# Side-chain swaps in an antibody Fv against a Nocardia phosphopantetheine-binding protein

The binder covers a largely helical face of a phosphopantetheine-binding protein from Nocardia. This surface mixes acidic side chains, mostly glutamates, with nonpolar ones such as leucine, valine and methionine.

Target sequence: MAGIHEQLTALFVEDLRIERSRITPQTHLVADLGFDSLAFKITLSSIEARFAVKPPEQAAMECTTFDELALLVEECVRAQGVDRSVEPDAG

Starting Fv: VH: EVQLVESGGGVVQPGRSLRLSCAASEFTFSDHSMHWVRQAPGKGLEWVALIKSFAGLKYYADSVKGRFTISRDNSKNTLYLQMNSLRAEDTAVYYCARFFYGNSPSYRGMDVWGQGTTVTVSS VL: EIVMTQSPAFMSATPGDKVNISCKASQDIRSFRNWYQQKPGEAAIFIIQEITKLLPGISPRFSGSGYGTDFTLTINNIESEDAAYYFCLQSSPDSRTFGGGTKVEIK

Modelled complex:
Amino acid sequence: MAGIHEQLTALFVEDLRIERSRITPQTHLVADLGFDSLAFKITLSSIEARFAVKPPEQAAMECTTFDELALLVEECVRAQGVDRSVEPDAG
Amino acid sequence: EVQLVESGGGVVQPGRSLRLSCAASEFTFSDHSMHWVRQAPGKGLEWVALIKSFAGLKYYADSVKGRFTISRDNSKNTLYLQMNSLRAEDTAVYYCARFFYGNSPSYRGMDVWGQGTTVTVSS
Amino acid sequence: EIVMTQSPAFMSATPGDKVNISCKASQDIRSFRNWYQQKPGEAAIFIIQEITKLLPGISPRFSGSGYGTDFTLTINNIESEDAAYYFCLQSSPDSRTFGGGTKVEIK
């Protein structure tokens, strides 16, 4: 059972064709990887397909590093499995 | 119309504490990261802190780390800034601001600002 | 922490002038670089995102450019309503830094 970080790394390598060596928790999505609006949309679509979650677009677009995106996905996965009223950032 | 309204400013002595509030309305508060920005009299803007909409992520300017705490209560649509160990250099108008990423990826920034609340730290 | 050095601190312009405001980051930054306009007694208004991208509703007389650590806000055919403070901003993963500001007056 691969953790969210590992699964998201696989998504970046396989779906976005990003070299694995460029992917660290501190990797900047825009400045280091050149993400544009299309890359974000493809990534969100791939996240939905692989994790069965649909992160809020505002939150996804605010992610600056790979780790932040992984944390957002992890929170969305956890919330989907639990009937909760807790805000994603109150944690 | 999207609105942010700050409150809680005042005149206090050095070493004291204040808690600022920012009431948000007319947008889905819980979807947005929120920021505090301050402006000392006659000076430029200084970013103070941000809190993202997820995972409890909080970030601070070096000038306030360890003294200020940003927090939010999404059930009340309210942003907070707890300011401890206040110093004369903390004297400023404090603005809250919403971070927004529009339907076009060309929009990234603090698009809505409040009117500000004034904090004066003096003997 | 990244320092943003903005110049000039003050300029006076005549209507119709082309005005350039410079901002320099203390290091090559992994961040978005934005420009804001602030009129006296008011909150700032967002005008340019990602060095060059003009926000909707902002006059096309405003433009941005940049390379490396240097980036520039340009106001073509400046008008009296453009009198304001202008600030650059960098946004990195865990911080934001404003430049010191440029006061633009129109004569």

Every complex described here is a computed model, and every binding outcome is a prediction drawn from such models, with nothing measured. Binder residues carry H: or L: for the heavy or light chain, and target residues have no prefix. Numbering runs sequentially along each chain.

At the start, CDR-H2 sets H:K52 against E62 and E68, and H:F54 against A59, C63, E68 and L72. CDR-H1 and CDR-H3 meet Q58 and E62, while the light chain reaches H28, V30 and D32.

## Trial 1: H:S33->D

With H:S33->D, predicted affinity falls sharply. The CDR-H1 serine hydrogen-bonds to E62 through both backbone and side chain, whereas the aspartate variant cannot be placed reliably on the target. Repulsion between neighboring carboxylates is a likely cause.

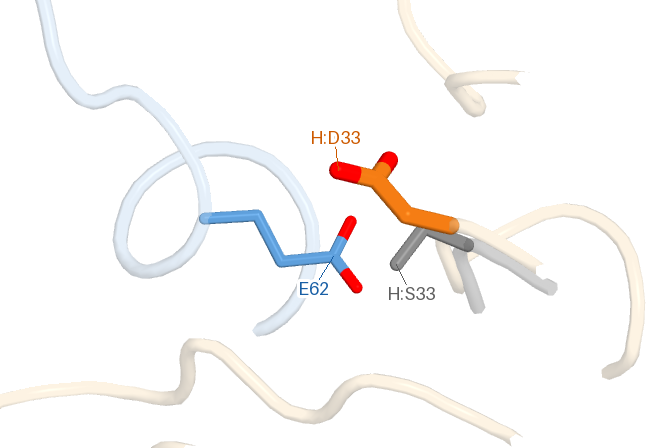
H:S33->D beside E62, overlaid on the earlier pose, with the old side chain gray, the new one orange and the target residue blue. In every panel, a dashed line is a polar contact in that particular model; the text counts only contacts that most of the models share.

## Trial 2: H:R108->N

H:R108->N improves predicted binding, and this design becomes the current lead. The CDR-H3 arginine only grazes V30, F40 and M61, and asparagine makes no lasting contact. Elsewhere, E62 gains a hydrogen bond from the H:S53 backbone and contacts with H:F54 and H:Y101. Removing a long, charged side chain from beside a nonpolar patch may let the loops settle closer.

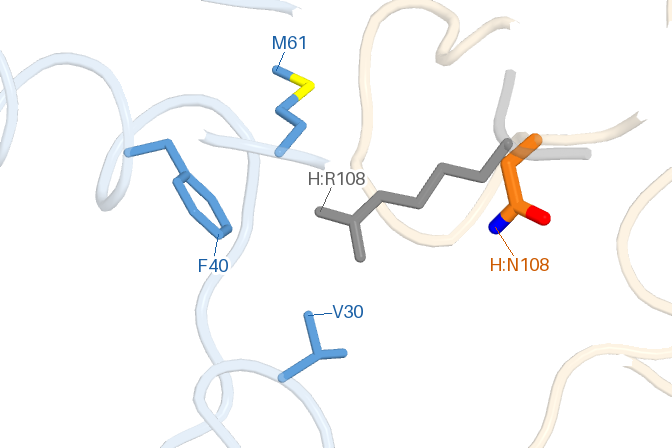
H:R108->N with V30, F40 and M61.

## Trial 3: H:S33->Y

The H:S33->Y variant is expected to be a much weaker binder than the current lead. Tyrosine rests against E62, replacing the hydrogen bond from the serine backbone. The binder shifts, separating H:H32 from Q58, H:F54 from E62 and H:L57 from L71. The ring appears too bulky for this spot.

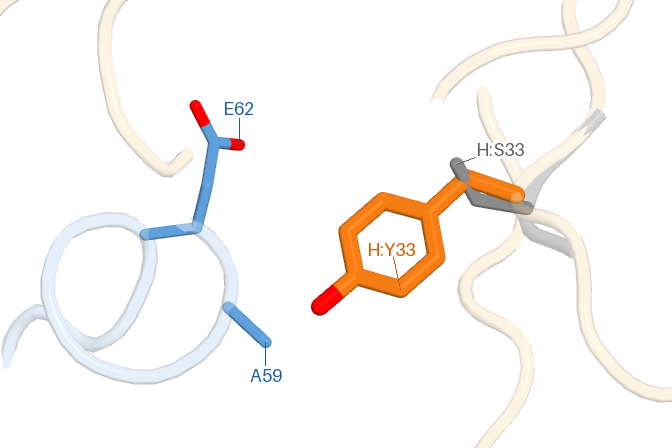
H:S33->Y near A59 and E62, with the old binder overlaid on the new pose.

## Trial 4: H:F54->W/H:P105->V

Predicted binding is greatly reduced by H:F54->W/H:P105->V. Tryptophan keeps most of the phenylalanine's partners, loses E62 and hydrogen-bonds to the A59 backbone. In CDR-H3, proline lies against V30, D36 and F40, while valine merely brushes S37. H:K52 gains a bond to T64 but loses its packing against E68. Uncovering the proline's patch could be costly, although the two swaps cannot be separated.

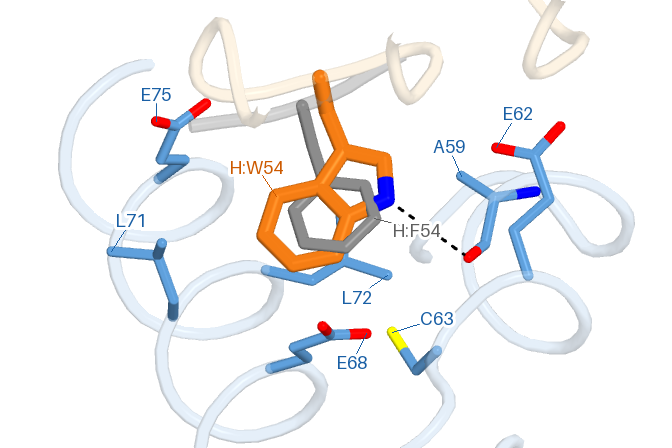
H:F54->W among A59, E62, C63, E68, L71 and L72.

## Trial 5: H:F54->I/L:R30->S

H:F54->I/L:R30->S leaves predicted binding about unchanged, and neither swap is kept. Isoleucine retains C63, E68 and L72 but misses E62 and L71. In CDR-L1, serine gives up the arginine's hydrogen bond to H28 and salt bridge to D32, keeping only a faint contact with A31. The contacts do not explain why these losses cost so little.

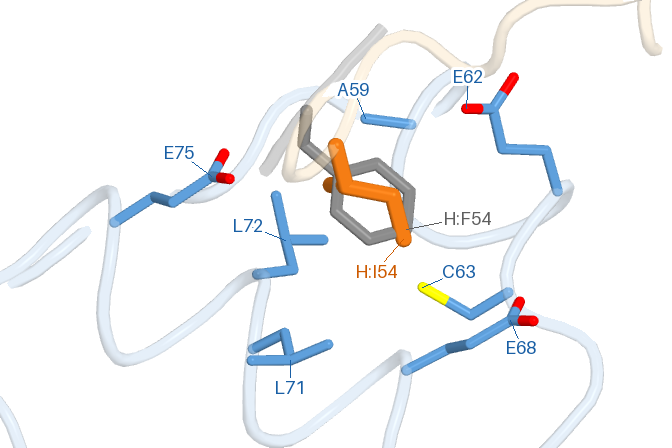
H:F54->I with E62, C63, E68, L71 and L72.

## Trial 6: H:D31->H/L:F32->Y

Predicted affinity rises with H:D31->H/L:F32->Y, and both swaps enter the current lead. Histidine sits against P56 just as aspartate does, while the CDR-L1 tyrosine touches V30 more lightly than phenylalanine. No new contact accounts for the gain. Removing a negative charge near an acidic target may help, but neither swap is tested alone.

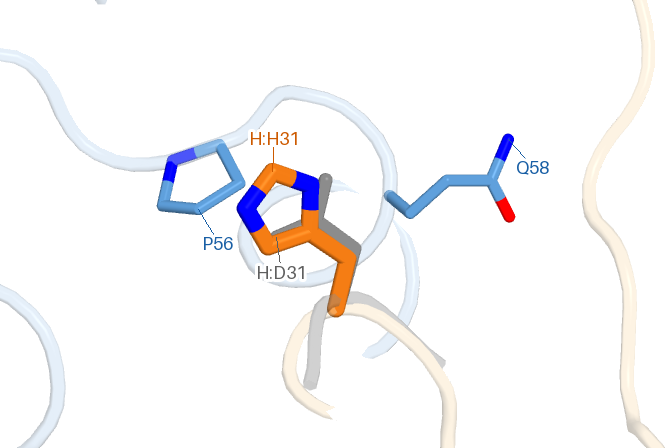
H:D31->H beside P56 and Q58.

## Trial 7: H:F54->Y

H:F54->Y reduces predicted binding. Tyrosine keeps C63, E68, L71 and L72 and adds a hydrogen bond to E68, but loses E62. The new bond may not repay the cost of drawing a hydroxyl out of water into a partly nonpolar site.

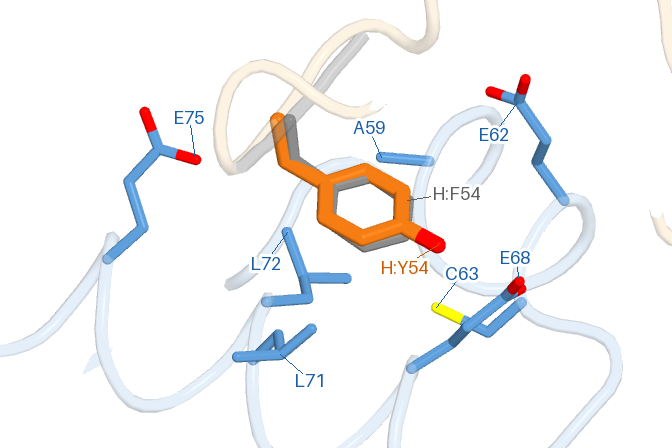
H:F54->Y among E62, C63, E68, L71 and L72.

## Trial 8: H:S33->D

Applied to the current lead, H:S33->D again makes predicted affinity fall steeply. Serine now has only marginal contact with E62, yet aspartate still leaves the complex without a dependable arrangement. This suggests that the added charge matters more than any lost serine bond.

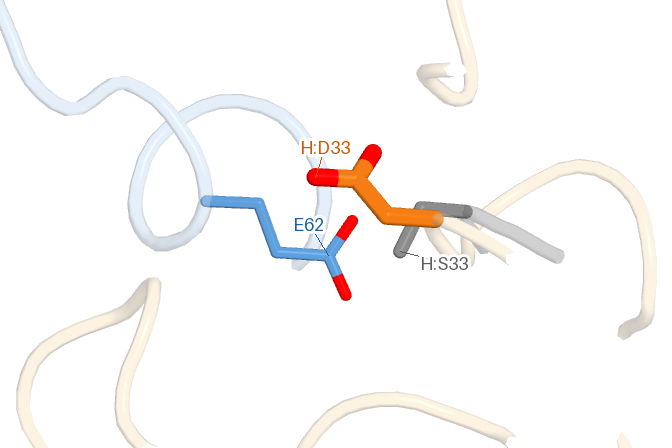
H:S33->D next to E62.

## Trial 9: H:F54->Q

H:F54->Q is expected to give a weaker binder. Of the ring's contacts with E62, C63, E68, L71 and L72, glutamine preserves only L72. H:A55 also leaves L71, and H:Y59 loses its hydrogen bond to E68. A flexible polar side chain seems a poor substitute for the broad nonpolar ring.

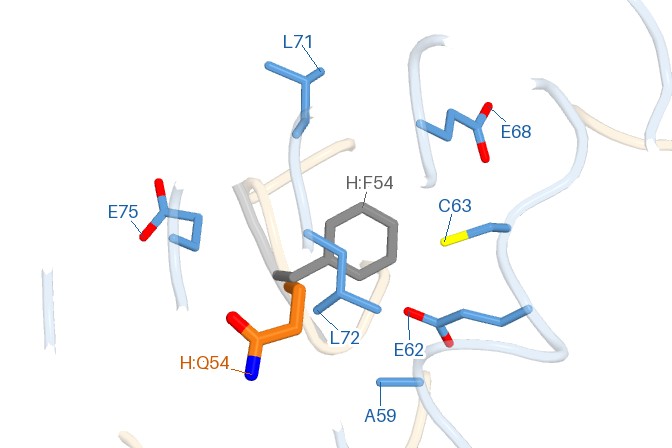
H:F54->Q with E62, C63, E68, L71 and L72.

## Trial 10: H:N103->S

After H:N103->S, predicted binding is essentially unchanged, so the current lead stands. The backbone hydrogen bond from this CDR-H3 position to S37 fades to a light touch, while H:K52 gains a bond to T64. The changes may offset each other, or both may be minor.

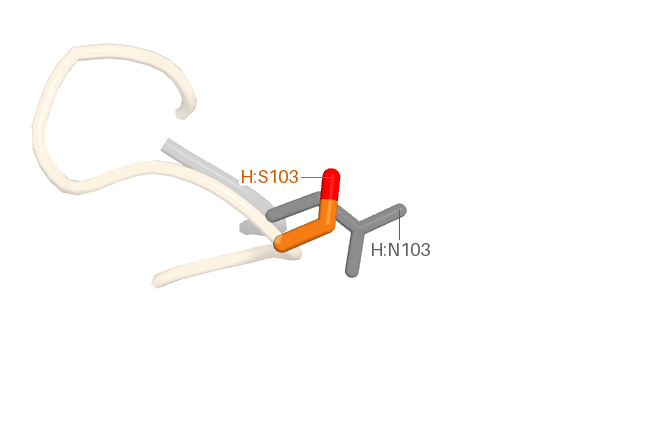
H:N103->S, with no target residue near enough to draw.

## Trial 11: H:K52->S

Predicted affinity falls a long way with H:K52->S. Lysine hydrogen-bonds to the E62 backbone, forms a salt bridge with E68 and lies along both glutamates. With serine, no trustworthy binding mode emerges, probably because a short, neutral side chain cannot bridge this acidic site.

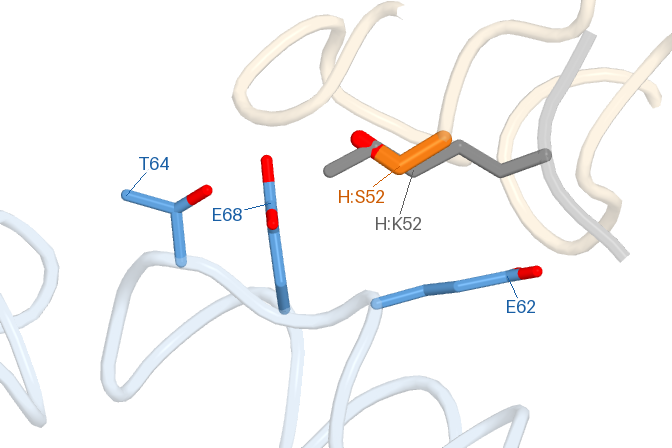
H:K52->S with E62, T64 and E68.

## Trial 12: H:Y101->H/L:R30->G

The pair H:Y101->H/L:R30->G is expected to make a far weaker binder. Histidine retains the tyrosine's contacts with Q58, M61 and E62 and adds a hydrogen bond to the M61 backbone. Glycine drops the arginine's contacts with H28, A31 and D32. H:F54 gains A59, but it and H:S53 lose contacts with E62, and H:F100 leaves Q58. Since trial 5 tolerates losing L:R30, suspicion leans toward the histidine, although glycine could also loosen CDR-L1.

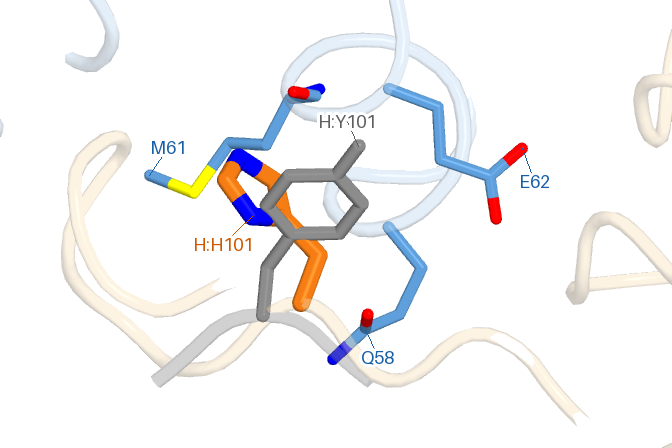
H:Y101->H beside Q58, M61 and E62.

## Trial 13: H:S33->Y/H:F54->M

H:S33->Y/H:F54->M strongly reduces predicted binding. In the current lead, serine skims E62 and phenylalanine spans the patch from E62 to L72. The variant's placement is too uncertain to assign contacts. Given trial 3, the tyrosine could be enough to explain this, and the effect of methionine remains unknown.

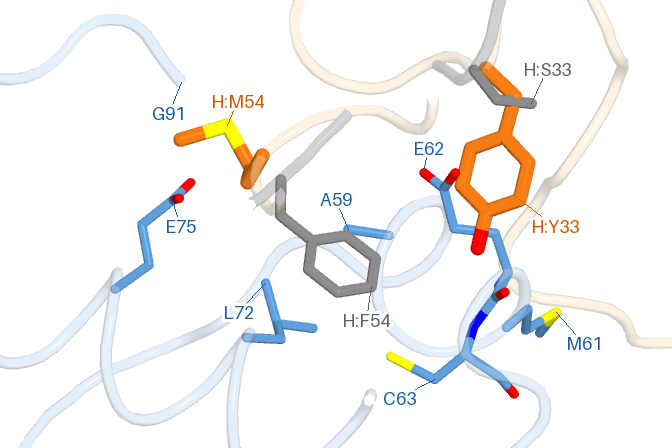
H:S33->Y/H:F54->M overlaid on the earlier pose, near A59, M61, E62, C63 and L72.

## Trial 14: H:K52->Q

With H:K52->Q, predicted affinity falls heavily. The lysine's bonds to E62 and E68 give way to a complex with no well-defined geometry. Glutamine is longer than serine and can donate hydrogen bonds, so the similar outcome points to a need for the positive charge, perhaps along with lysine's full reach.

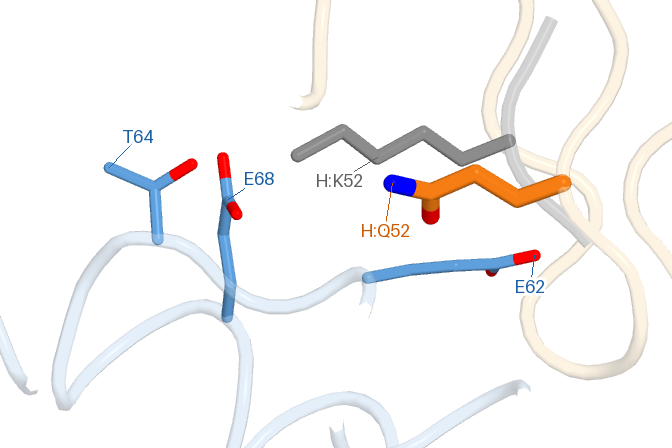
H:K52->Q near E62, T64 and E68.

## Trial 15: H:Y59->W

H:Y59->W is expected to be a stronger binder and becomes the current lead. Tyrosine hydrogen-bonds to E68, which tryptophan scarcely reaches. However, H:K52 gains a hydrogen bond to T64 and H:F54 extends onto A59. The benefit may be indirect, with the larger ring adjusting how CDR-H2 sits.

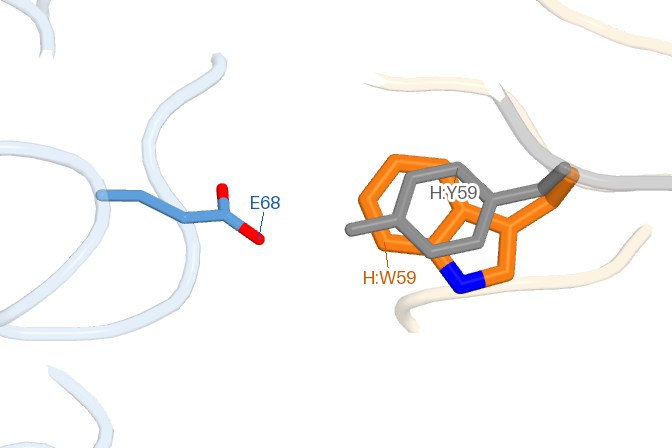
H:Y59->W beside E68.

## Trial 16: H:F54->L

Predicted binding is reduced by H:F54->L. Leucine stays against E68, L71 and L72, and its backbone hydrogen-bonds to E62, but the ring's packing with A59, E62 and C63 disappears. H:A55 loses L71, while H:P105 gains M61. Nonpolar character alone seems insufficient here, and shape probably matters too.

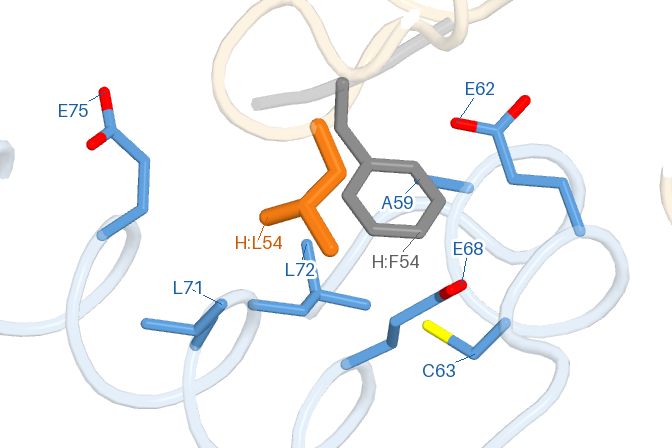
H:F54->L among A59, E62, C63, E68, L71 and L72.

## Trial 17: H:N103->S

On the current lead, H:N103->S again leaves predicted binding about the same and is not kept. The backbone bond to S37 gives way to glancing contacts with S37 and M61, and H:P105 picks up M61. The S37 bond appears to contribute little.

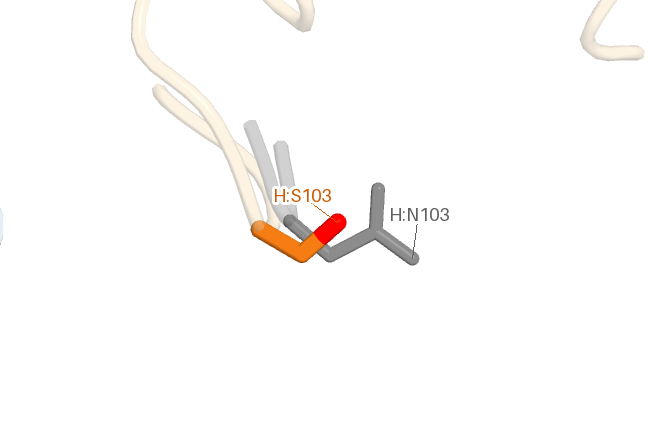
H:N103->S, with no target residue within drawing range.

## Trial 18: H:K52->A/H:F100->N

Predicted affinity falls sharply with H:K52->A/H:F100->N. In the current lead, lysine links E62, T64 and E68, and H:F100 leans on Q58. The variant finds no reliable seat on the target. Trials 11 and 14 suggest that losing lysine is sufficient, so the role of H:F100 stays unresolved.

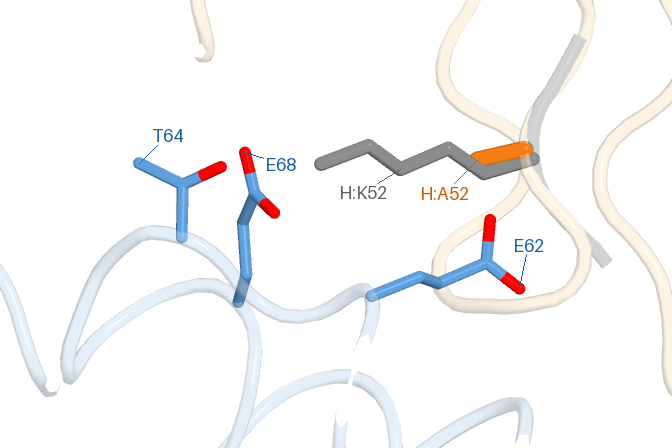
H:K52->A overlaid on the earlier pose, with E62, T64 and E68.

## The design with H:D31->H/H:Y59->W/H:R108->N/L:F32->Y

The best design overall comes from trial 15 and also carries the swaps from trials 2 and 6. Its interface is modeled with confidence, and it is expected to be a much stronger binder than the starting Fv.

Final Fv: VH: EVQLVESGGGVVQPGRSLRLSCAASEFTFSHHSMHWVRQAPGKGLEWVALIKSFAGLKWYADSVKGRFTISRDNSKNTLYLQMNSLRAEDTAVYYCARFFYGNSPSYNGMDVWGQGTTVTVSS VL: EIVMTQSPAFMSATPGDKVNISCKASQDIRSYRNWYQQKPGEAAIFIIQEITKLLPGISPRFSGSGYGTDFTLTINNIESEDAAYYFCLQSSPDSRTFGGGTKVEIK

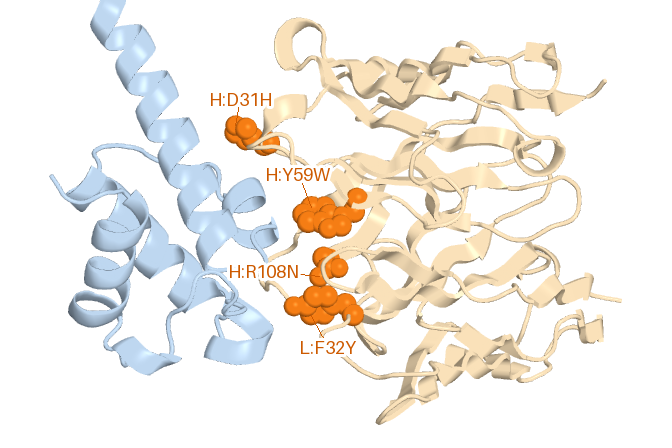
The whole final complex, with the target pale blue, the binder pale orange and the side chains that differ from the start as orange spheres.

## What this target wants from a binder

The predictions favor an interface centered on CDR-H2. H:K52 supplies a long, positive side chain among E62, T64 and E68, and H:F54 lays a nonpolar ring across A59, C63, L71 and L72. Tyrosine, glutamine and leucine each lower predicted affinity in place of that ring, while isoleucine breaks even in a paired swap.

In CDR-H3, the predictions support keeping aromatic H:Y101 against M61 and E62 and compact H:P105 against V30, D36 and F40, though both rest on paired swaps. Beside E62 they favor small, neutral H:S33.

Predicted gains come from positions with few direct contacts: neutral asparagine at H:108, tryptophan at H:59, and histidine at H:31 together with tyrosine at L:32. The clearest things to avoid, according to the models, are acid or bulk at H:33 and loss of the positive charge at H:52.